A cysteine, next to a phenylalanine in a loop, stood out in the otherwise largely helical binding site on this target, an anti-sigma factor antagonist. The binder was a nanobody. All structures and shifts in binding described here were computed, and none was checked by measurement.

Target sequence: MSLTVHTEQRGDVVVVSVAGELDMATAPQLQDQITDLLDKGRNRLVFDLAEVSFCDSTGLSVFVRAKNSCDEAGGVVRLAAPQRGVLRILEVSGLVEVLHTYPTVEQAVAGDPTPASS

Starting nanobody: EVQLVESGGGLVQPGGSLTLSCAASGFTYRIILMAWYRQAPGKKRELVAGIFDDGTRFYMDSVKGRFTISRDNAKNSVYLQMNSLRAEDTAVYYCAAATDSPGYDKYWGQGTLVTVSS

Structure prediction before any mutation:
Amino acid sequence: MSLTVHTEQRGDVVVVSVAGELDMATAPQLQDQITDLLDKGRNRLVFDLAEVSFCDSTGLSVFVRAKNSCDEAGGVVRLAAPQRGVLRILEVSGLVEVLHTYPTVEQAVAGDPTPASS
Amino acid sequence: EVQLVESGGGLVQPGGSLTLSCAASGFTYRIILMAWYRQAPGKKRELVAGIFDDGTRFYMDSVKGRFTISRDNAKNSVYLQMNSLRAEDTAVYYCAAATDSPGYDKYWGQGTLVTVSS
Repeated sequence: MSLTVHTEQRGDVVVVSVAGELDMATAPQLQDQITDLLDKGRNRLVFDLAEVSFCDSTGLSVFVRAKNSCDEAGGVVRLAAPQRGVLRILEVSGLVEVLHTYPTVEQAVAGDPTPASS
Repeated sequence: EVQLVESGGGLVQPGGSLTLSCAASGFTYRIILMAWYRQAPGKKRELVAGIFDDGTRFYMDSVKGRFTISRDNAKNSVYLQMNSLRAEDTAVYYCAAATDSPGYDKYWGQGTLVTVSS
């Protein structure tokens, strides 16, 4: 039932660290934080998923929605350090082709800055 | 028996339009994500667009602005409106579905051929 969200500026990105289970009951909390960041002009986001133990379709759609909003604003969304179960869901859903995913937060912060990567 | 049945493929001139449909049946788990993939001759199958059960949509850059995905949850059906078709859109288009099953299994249709030629 609980989710914690912490944000930290690192270089030109905001690292959004998420802990707990991301589902229908908790997704609105993360969505509200993302909306607040976007309202403040922060459109380059790295989601640190190291402490996310569970993520369902509601959780996945939050990340896709964030990507859509950030892309429209000229920014970027990257995912970092997903646990095995979350990574499997990203792979099965095909979202690894849409959401750039990195093994570590440091790699995601440094990541590929080009929005037109091929 | 789980089935995904695509329809709507055919021959169309460059600049033309087609609507693809995919009807899902026999699923006992909730379908959380439906997507279209395509495979051109000699190429690997590639993601085109997807839509979550909450209506959140995503598109690959190559089709963004030209293709629109939509979904009818009551019918377990997904549609792909393809406008401004180009020769490079020629491919077999596959419907895919991912469910909330314990295995997070992915299912594929048989494909429908779209040919864009003068």

Numbering runs sequentially along each chain, without an antibody scheme. Every change was made in the binder, and each trial was compared with the reference, meaning the best design up to that point.

Trial 1 made Asp54Trp/Tyr104Gln in the starting design. Asp54, in CDR2, had a hydrogen bond to target Ser61 and a salt bridge with target Arg65, while Tyr104, in CDR3, lay against target Ile89 and Val92. The pair was expected to lower affinity sharply. The variant could not be placed reliably on the target. Trading a small, paired acid for a bulky ring was a plausible cause, but the loss of the tyrosine could also have contributed.

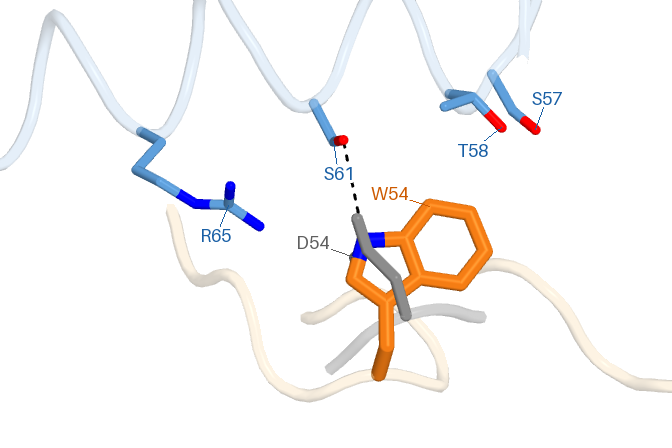
Asp54Trp, with the old side chain in gray, the new one in orange, and target Ser57, Thr58, Ser61 and Arg65 in blue. The close-ups each come from a single predicted structure, whose polar contacts are dashed; some don't hold up in repeat predictions, and the text doesn't count them.

Trial 2 made Arg57His/Tyr104Asp. Arg57, in CDR2, had a backbone hydrogen bond to target Asn68, and Tyr104 covered target Ile89 and Val92. Against the reference, this variant was predicted to bind tighter, and both changes were carried forward. His57 kept the backbone bond, while Asp104 only grazed target Arg88 and Val92. Those contacts did not explain the gain, although a less positive binder may have suited a site bearing two arginines.

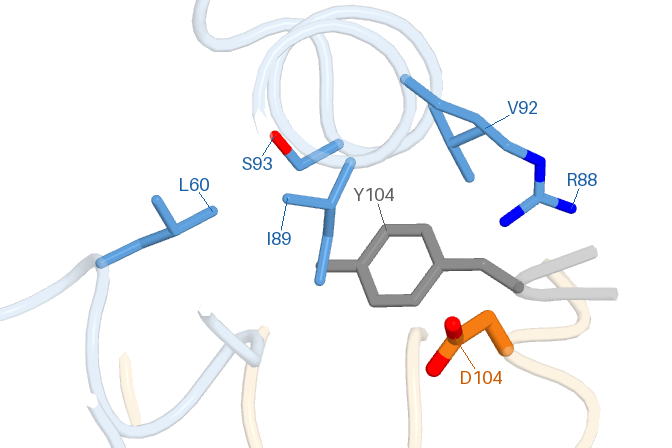
Tyr104Asp beside target Arg88, Ile89 and Val92.

Trial 3 made Phe52Leu in CDR2, where the ring had rested on target Leu60, Ser61 and Val64. In the model, this rendered the binder stickier, and the variant became the reference. Leu52 touched the same residues, and contacts appeared from binder Ile32, Leu33 and Leu47 to target Ile89, Leu95 and Glu97, respectively, while binder Thr56 lost its packing against target Arg65. A smaller hydrophobic side chain probably let the surrounding surfaces settle together.

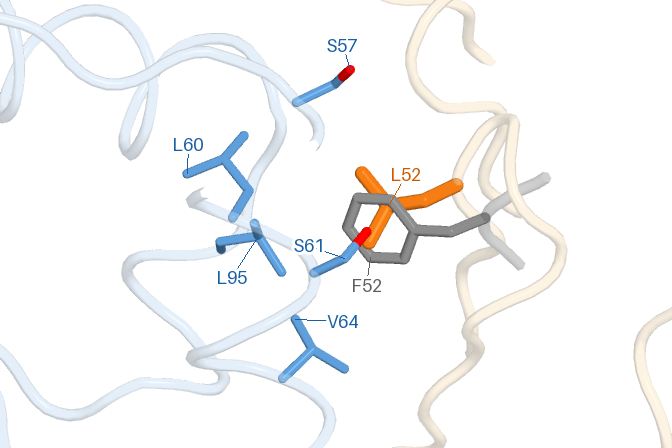
Phe52Leu facing target Leu60, Ser61, Val64 and Leu95.

Trial 4 made Thr56Val/His57Arg in CDR2. Thr56 had touched target Ser61 and Val64 and hydrogen-bonded to target Arg65, and His57 held the backbone bond to target Asn68. The pair was expected to leave affinity roughly intact, so the reference stayed. Val56 lost the hydrogen bond but lay against target Val64 and Arg65, perhaps a fair exchange. Arg57 kept the backbone bond, which needs no particular side chain.

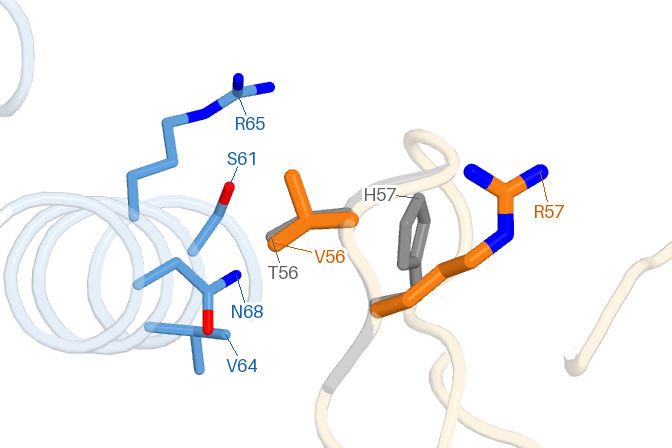
Thr56Val/His57Arg near target Ser61, Val64, Arg65 and Asn68.

Trial 5 made Leu52Gln/His57Met. Leu52 had sat against target Leu60, Ser61 and Val64, and His57 had its backbone bond to target Asn68. The variant was predicted to bind far more weakly than the reference. No dependable pose emerged. The likelier culprit was the polar amide of glutamine facing a largely hydrophobic patch, though this trial did not separate the two changes.

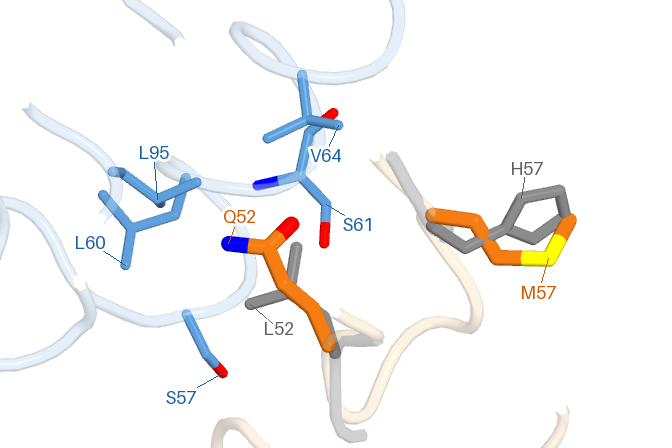
Leu52Gln/His57Met laid onto the reference pose, with target Leu60, Ser61 and Val64.

Trial 6 made Thr56Val/Thr99Val. Thr56 had contacted target Ser61, Val64 and Arg65, whereas Thr99, in CDR3, had no lasting contact with the target. As modelled, the binder became neither noticeably more nor less sticky, and the changes were not kept. Val56 again leaned on target Val64 and Arg65, and Val99 found no steady partner. With trial 4, this suggested that the hydroxyl of binder Thr56 was dispensable.

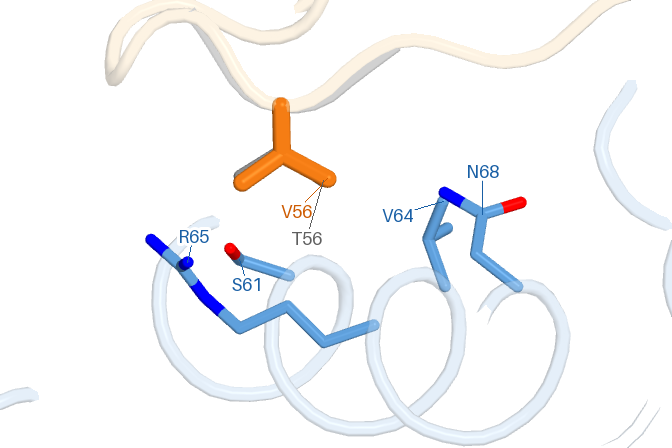
Thr56Val alongside target Ser61, Val64 and Arg65.

Trial 7 made Lys106Phe in CDR3. The lysine had lain along target Val92 and donated a hydrogen bond to its backbone. This single change was expected to lower affinity greatly. Phe106 merely brushed target Val92 and Ser93, and binder Ala98 lost contact with target Val92. Lysine offers a flexible hydrocarbon stem for packing and an amine for hydrogen bonding, and the rigid ring apparently replaced neither.

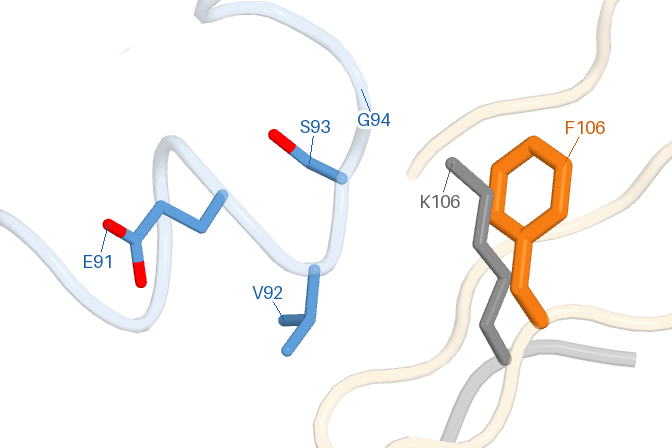
Lys106Phe next to target Glu91, Val92, Ser93 and Gly94.

Trial 8 made Phe58Asn in CDR2, where the ring had spanned target Val64, Leu95 and Val98. Predicted binding was much weaker than for the reference. Asn58 reached only target Val98, and binder Leu47, Leu52 and Asp104 lost their packing against target Glu97, Val64 and Arg88, respectively. A short polar side chain seemed unable to cover this hydrophobic cluster, and the distant losses suggested that the ring also helped to seat the binder.

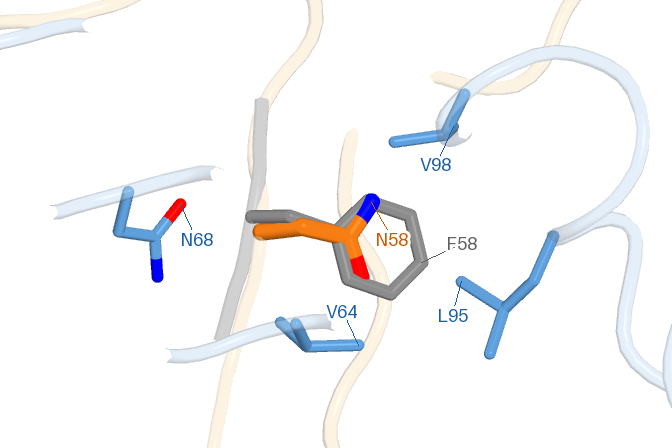
Phe58Asn among target Val64, Asn68, Leu95 and Val98.

Trial 9 made Thr56Glu/Lys106Leu. Thr56 had touched target Ser61 and Val64 and bonded to target Arg65, while Lys106 had both packed against and hydrogen-bonded to target Val92. The computed binder was far less sticky. Yet Glu56 formed a salt bridge with target Arg65 and a hydrogen bond to target Asn68, and binder Asp105 paired with target Arg88. Leu106 still touched target Val92 but could not bond to its backbone. Read with trial 7, that missing bond was the best suspect, and the new polar contacts did not rescue the variant.

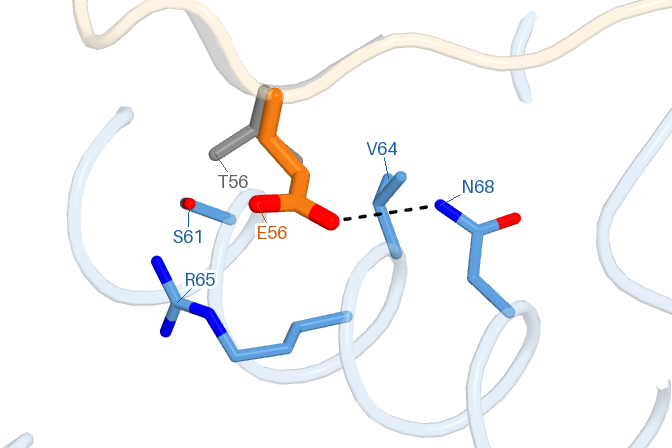
Thr56Glu with target Val64, Arg65 and Asn68.

Trial 10 made Leu52Thr, replacing the side chain that had rested on target Leu60, Ser61 and Val64. The change was expected to reduce affinity severely. Thr52 made a hydrogen bond to target Ser61 but gave up the leucine's packing. Threonine was probably too short and polar to fill the space, and a hydrogen bond pays little when both partners must first shed water.

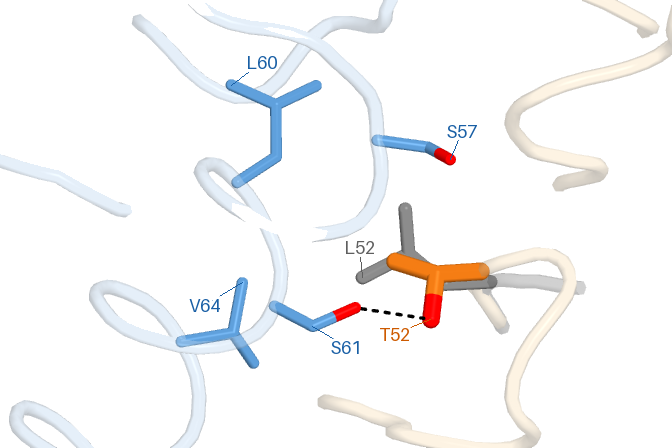
Leu52Thr opposite target Ser57, Leu60, Ser61 and Val64.

Trial 11 made Leu52Asp, at the same contact with target Leu60, Ser61 and Val64. This variant was predicted to bind far more weakly than the reference. Its placement was too uncertain for contacts to be read. Aspartate branches much as leucine does, so the likely problem was the cost of burying a charge against hydrophobic side chains.

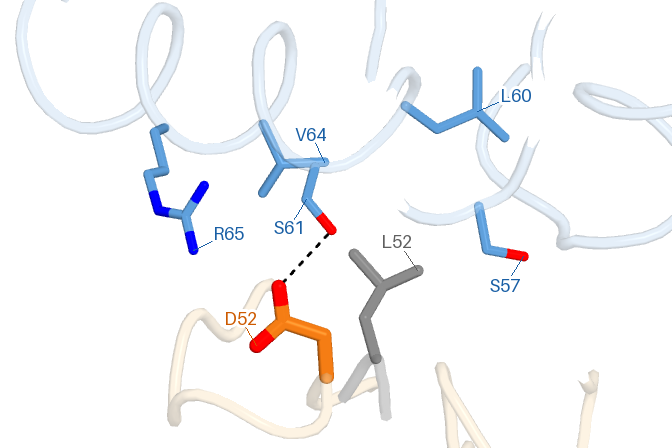
Leu52Asp near target Leu60, Ser61, Val64 and Arg65.

Trial 12 made Phe58Ala/Asp104Ile. Phe58 had covered target Val64, Leu95 and Val98, and in the current reference Asp104 touched target Arg88 and formed a salt bridge with it. The pair rendered the modelled binder less sticky. Ala58 scarcely reached the target, while Ile104 settled on target Ile89 and Val92. Removing the ring probably left the hydrophobic cluster uncovered, as in trial 8, although the exchange at binder position 104 could have softened or added to the loss.

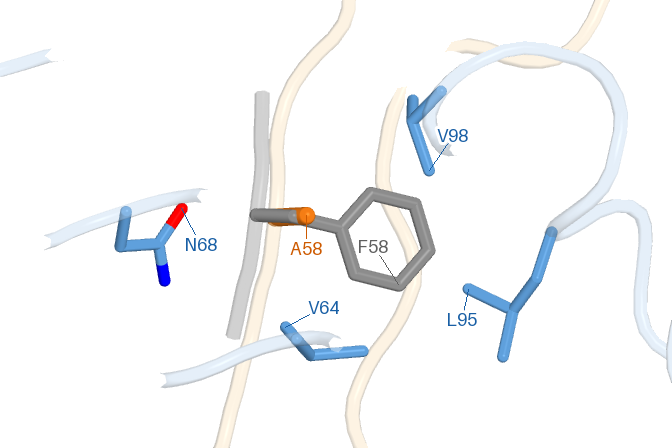
Phe58Ala facing target Val64, Asn68, Leu95 and Val98.

Trial 13 made Asp53Gly in CDR2, where the aspartate had only skimmed target Ser57. Affinity was expected to remain about the same, and the reference was retained. Gly53 had no steady contact, and binder Leu52 slipped off target Ser61. Despite sitting between two well-engaged binder residues, Asp53 apparently contributed little.

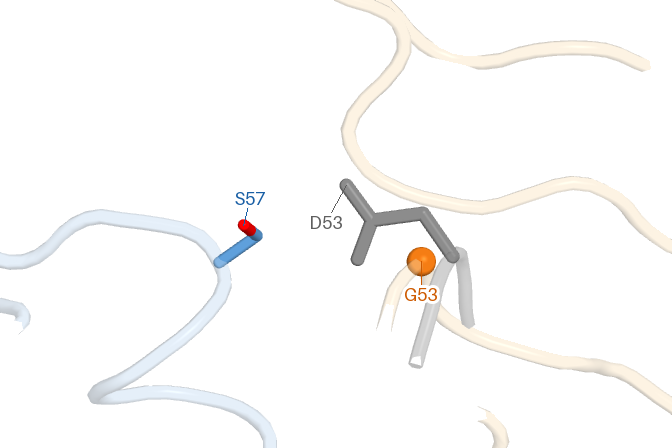
Asp53Gly beside target Ser57.

Trial 14 made Thr56Ser/Ala98Ile. Thr56 had contacted target Ser61, Val64 and Arg65, and Ala98, in CDR3, lay against target Val92 and Ser93. Variant and reference were predicted to bind about equally, so neither change was kept. Ser56 retained the contact with target Val64 and the bond to target Arg65, and Ile98 had the same partners as the alanine. Contacts elsewhere were both gained and lost, and may have cancelled out.

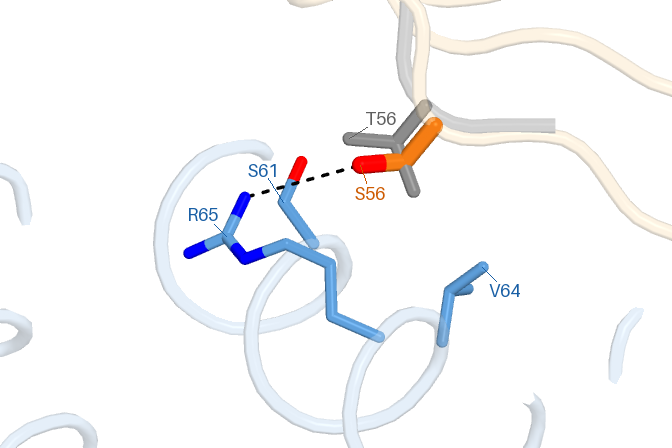
Thr56Ser next to target Ser61, Val64 and Arg65.

Trial 15 made Ala98Val/Asp104Tyr. Ala98 had touched target Val92 and Ser93, and Asp104 had been paired with target Arg88. In the model, these changes made the binder stickier, and both entered the reference. Binder Val98 rested on target Val92 and Tyr104 on target Ile89. Binder Gly103 gained a backbone hydrogen bond to target Arg88 and framework Met60 met target Glu97, although some packing by binder Ile32, Leu33 and Leu52 was lost. Better hydrophobic cover of this target helix may have outweighed the salt bridge, but neither change could be credited alone.

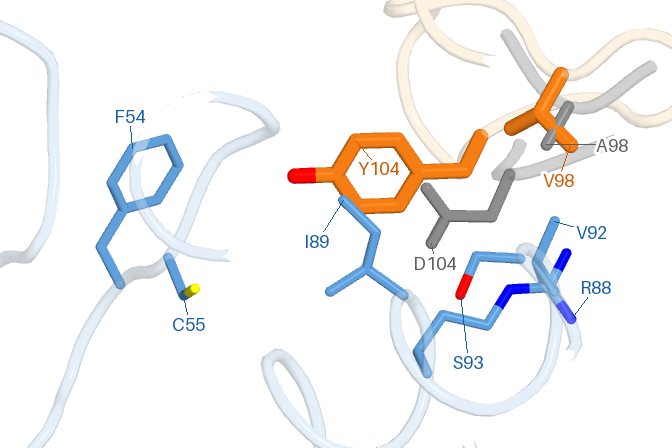
Ala98Val/Asp104Tyr with target Phe54, Cys55, Arg88, Ile89 and Val92.

Trial 16 made Leu33His/Val98Ile. Leu33, in CDR1, had leaned on target Ser93, and binder Val98 on target Val92. The pair was expected to lower affinity. His33 kept its contact and added a hydrogen bond to the backbone of target Ser93, and Ile98 touched target Val92 and Ser93, so the local contacts did not explain the drop. Since Ile98 had been tolerated in trial 14, partial burial of the polar histidine was the more likely cost.

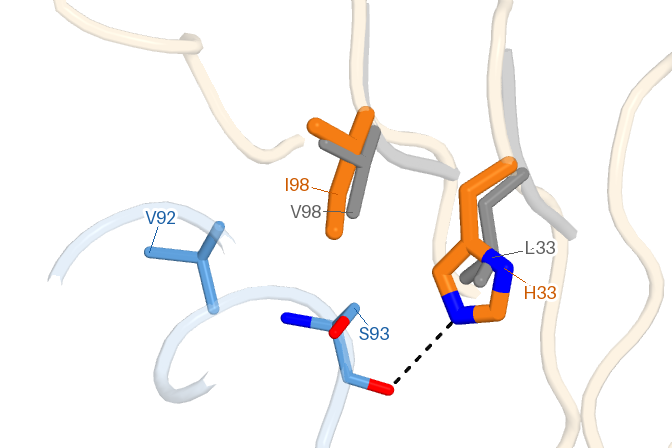
Leu33His/Val98Ile against target Val92 and Ser93.

Trial 17 made Phe58Leu/Tyr104Lys. Phe58 had spanned target Val64, Leu95 and Val98, and Tyr104 had rested on target Ile89. The variant was predicted to bind more weakly than the reference. Both new side chains kept those partners, which left the cause unclear. Leucine may have covered the cluster less fully than the ring, or lysine may have brought an unwelcome positive charge near target Arg88.

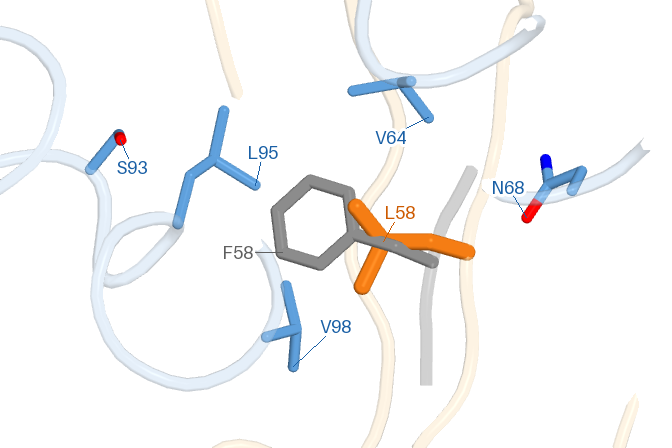
Phe58Leu among target Val64, Leu95 and Val98.

Trial 18 made Leu52His. In this reference, the leucine touched target Leu60 and Ser61. The change left the computed binder much less sticky. His52 retained only the contact with target Leu60. Because the larger phenylalanine had been workable here in the starting design, polarity seemed a better explanation than bulk.

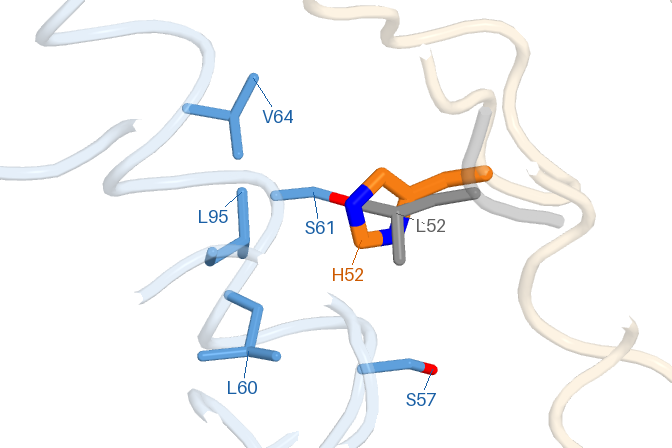
Leu52His opposite target Leu60, Ser61, Val64 and Leu95.

Trial 19 made Leu52Ile/Tyr104Ser. Leu52 had lain against target Leu60 and Ser61, and Tyr104 against target Ile89. The pair was expected to leave affinity essentially intact, and the reference stayed. Ile52 preserved the leucine's contacts, while Ser104 made only glancing contact with target Arg88, Ile89 and Val92. Unless the two effects offset each other, binder position 52 accepted either aliphatic isomer and position 104 did not need a ring.

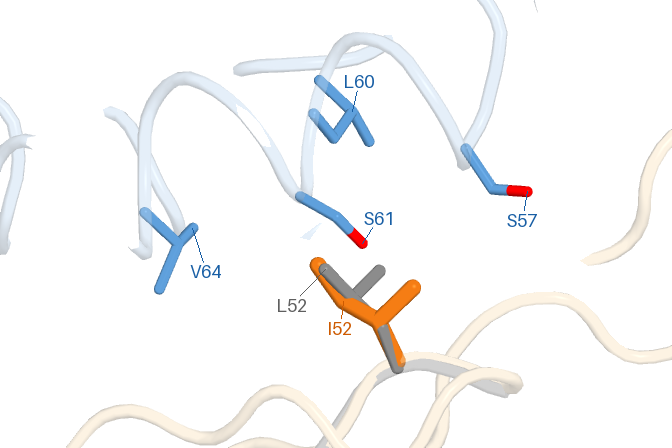
Leu52Ile facing target Ser57, Leu60, Ser61 and Val64.

The best design overall came from trial 15. It differed from the start by Phe52Leu/Arg57His/Ala98Val, with position 104 back at tyrosine. It was predicted to bind far better than the starting nanobody, and its interface was modelled with confidence.

Final nanobody: EVQLVESGGGLVQPGGSLTLSCAASGFTYRIILMAWYRQAPGKKRELVAGILDDGTHFYMDSVKGRFTISRDNAKNSVYLQMNSLRAEDTAVYYCAAVTDSPGYDKYWGQGTLVTVSS

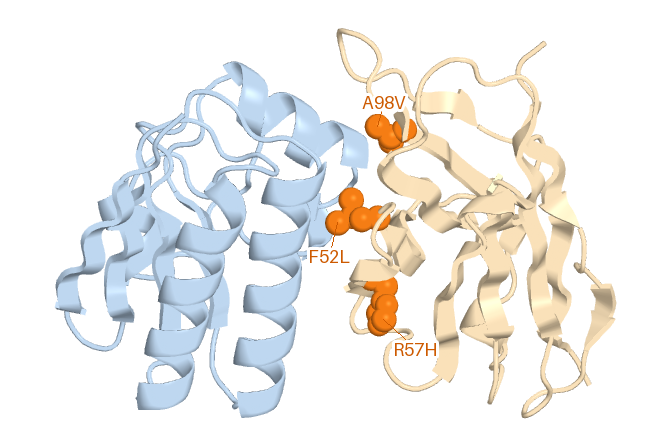
The whole final complex, with the target in pale blue, the binder in pale orange and the Phe52Leu/Arg57His/Ala98Val side chains as orange spheres.

Taken together, the predictions favored an interface carried by binder positions 52, 58 and 106. Position 52 wanted leucine, or probably isoleucine, against target Leu60 and Ser61. Position 58 did best with phenylalanine across target Val64, Leu95 and Val98, and position 106 with a lysine that both lay on target Val92 and bonded to its backbone. On the weaker evidence of paired changes, the predictions also favored keeping binder Asp54 opposite target Ser61 and Arg65, leucine at binder position 33, and an aliphatic residue such as valine at binder position 98.

Binder positions 53, 56, 57, 99 and 104 appeared more forgiving. The changes to avoid, by these predictions, were a polar or charged residue at 52, a smaller side chain at 58, and a purely hydrophobic one at 106. Extra hydrogen bonds or salt bridges did not restore predicted binding in any variant that made one of those three changes.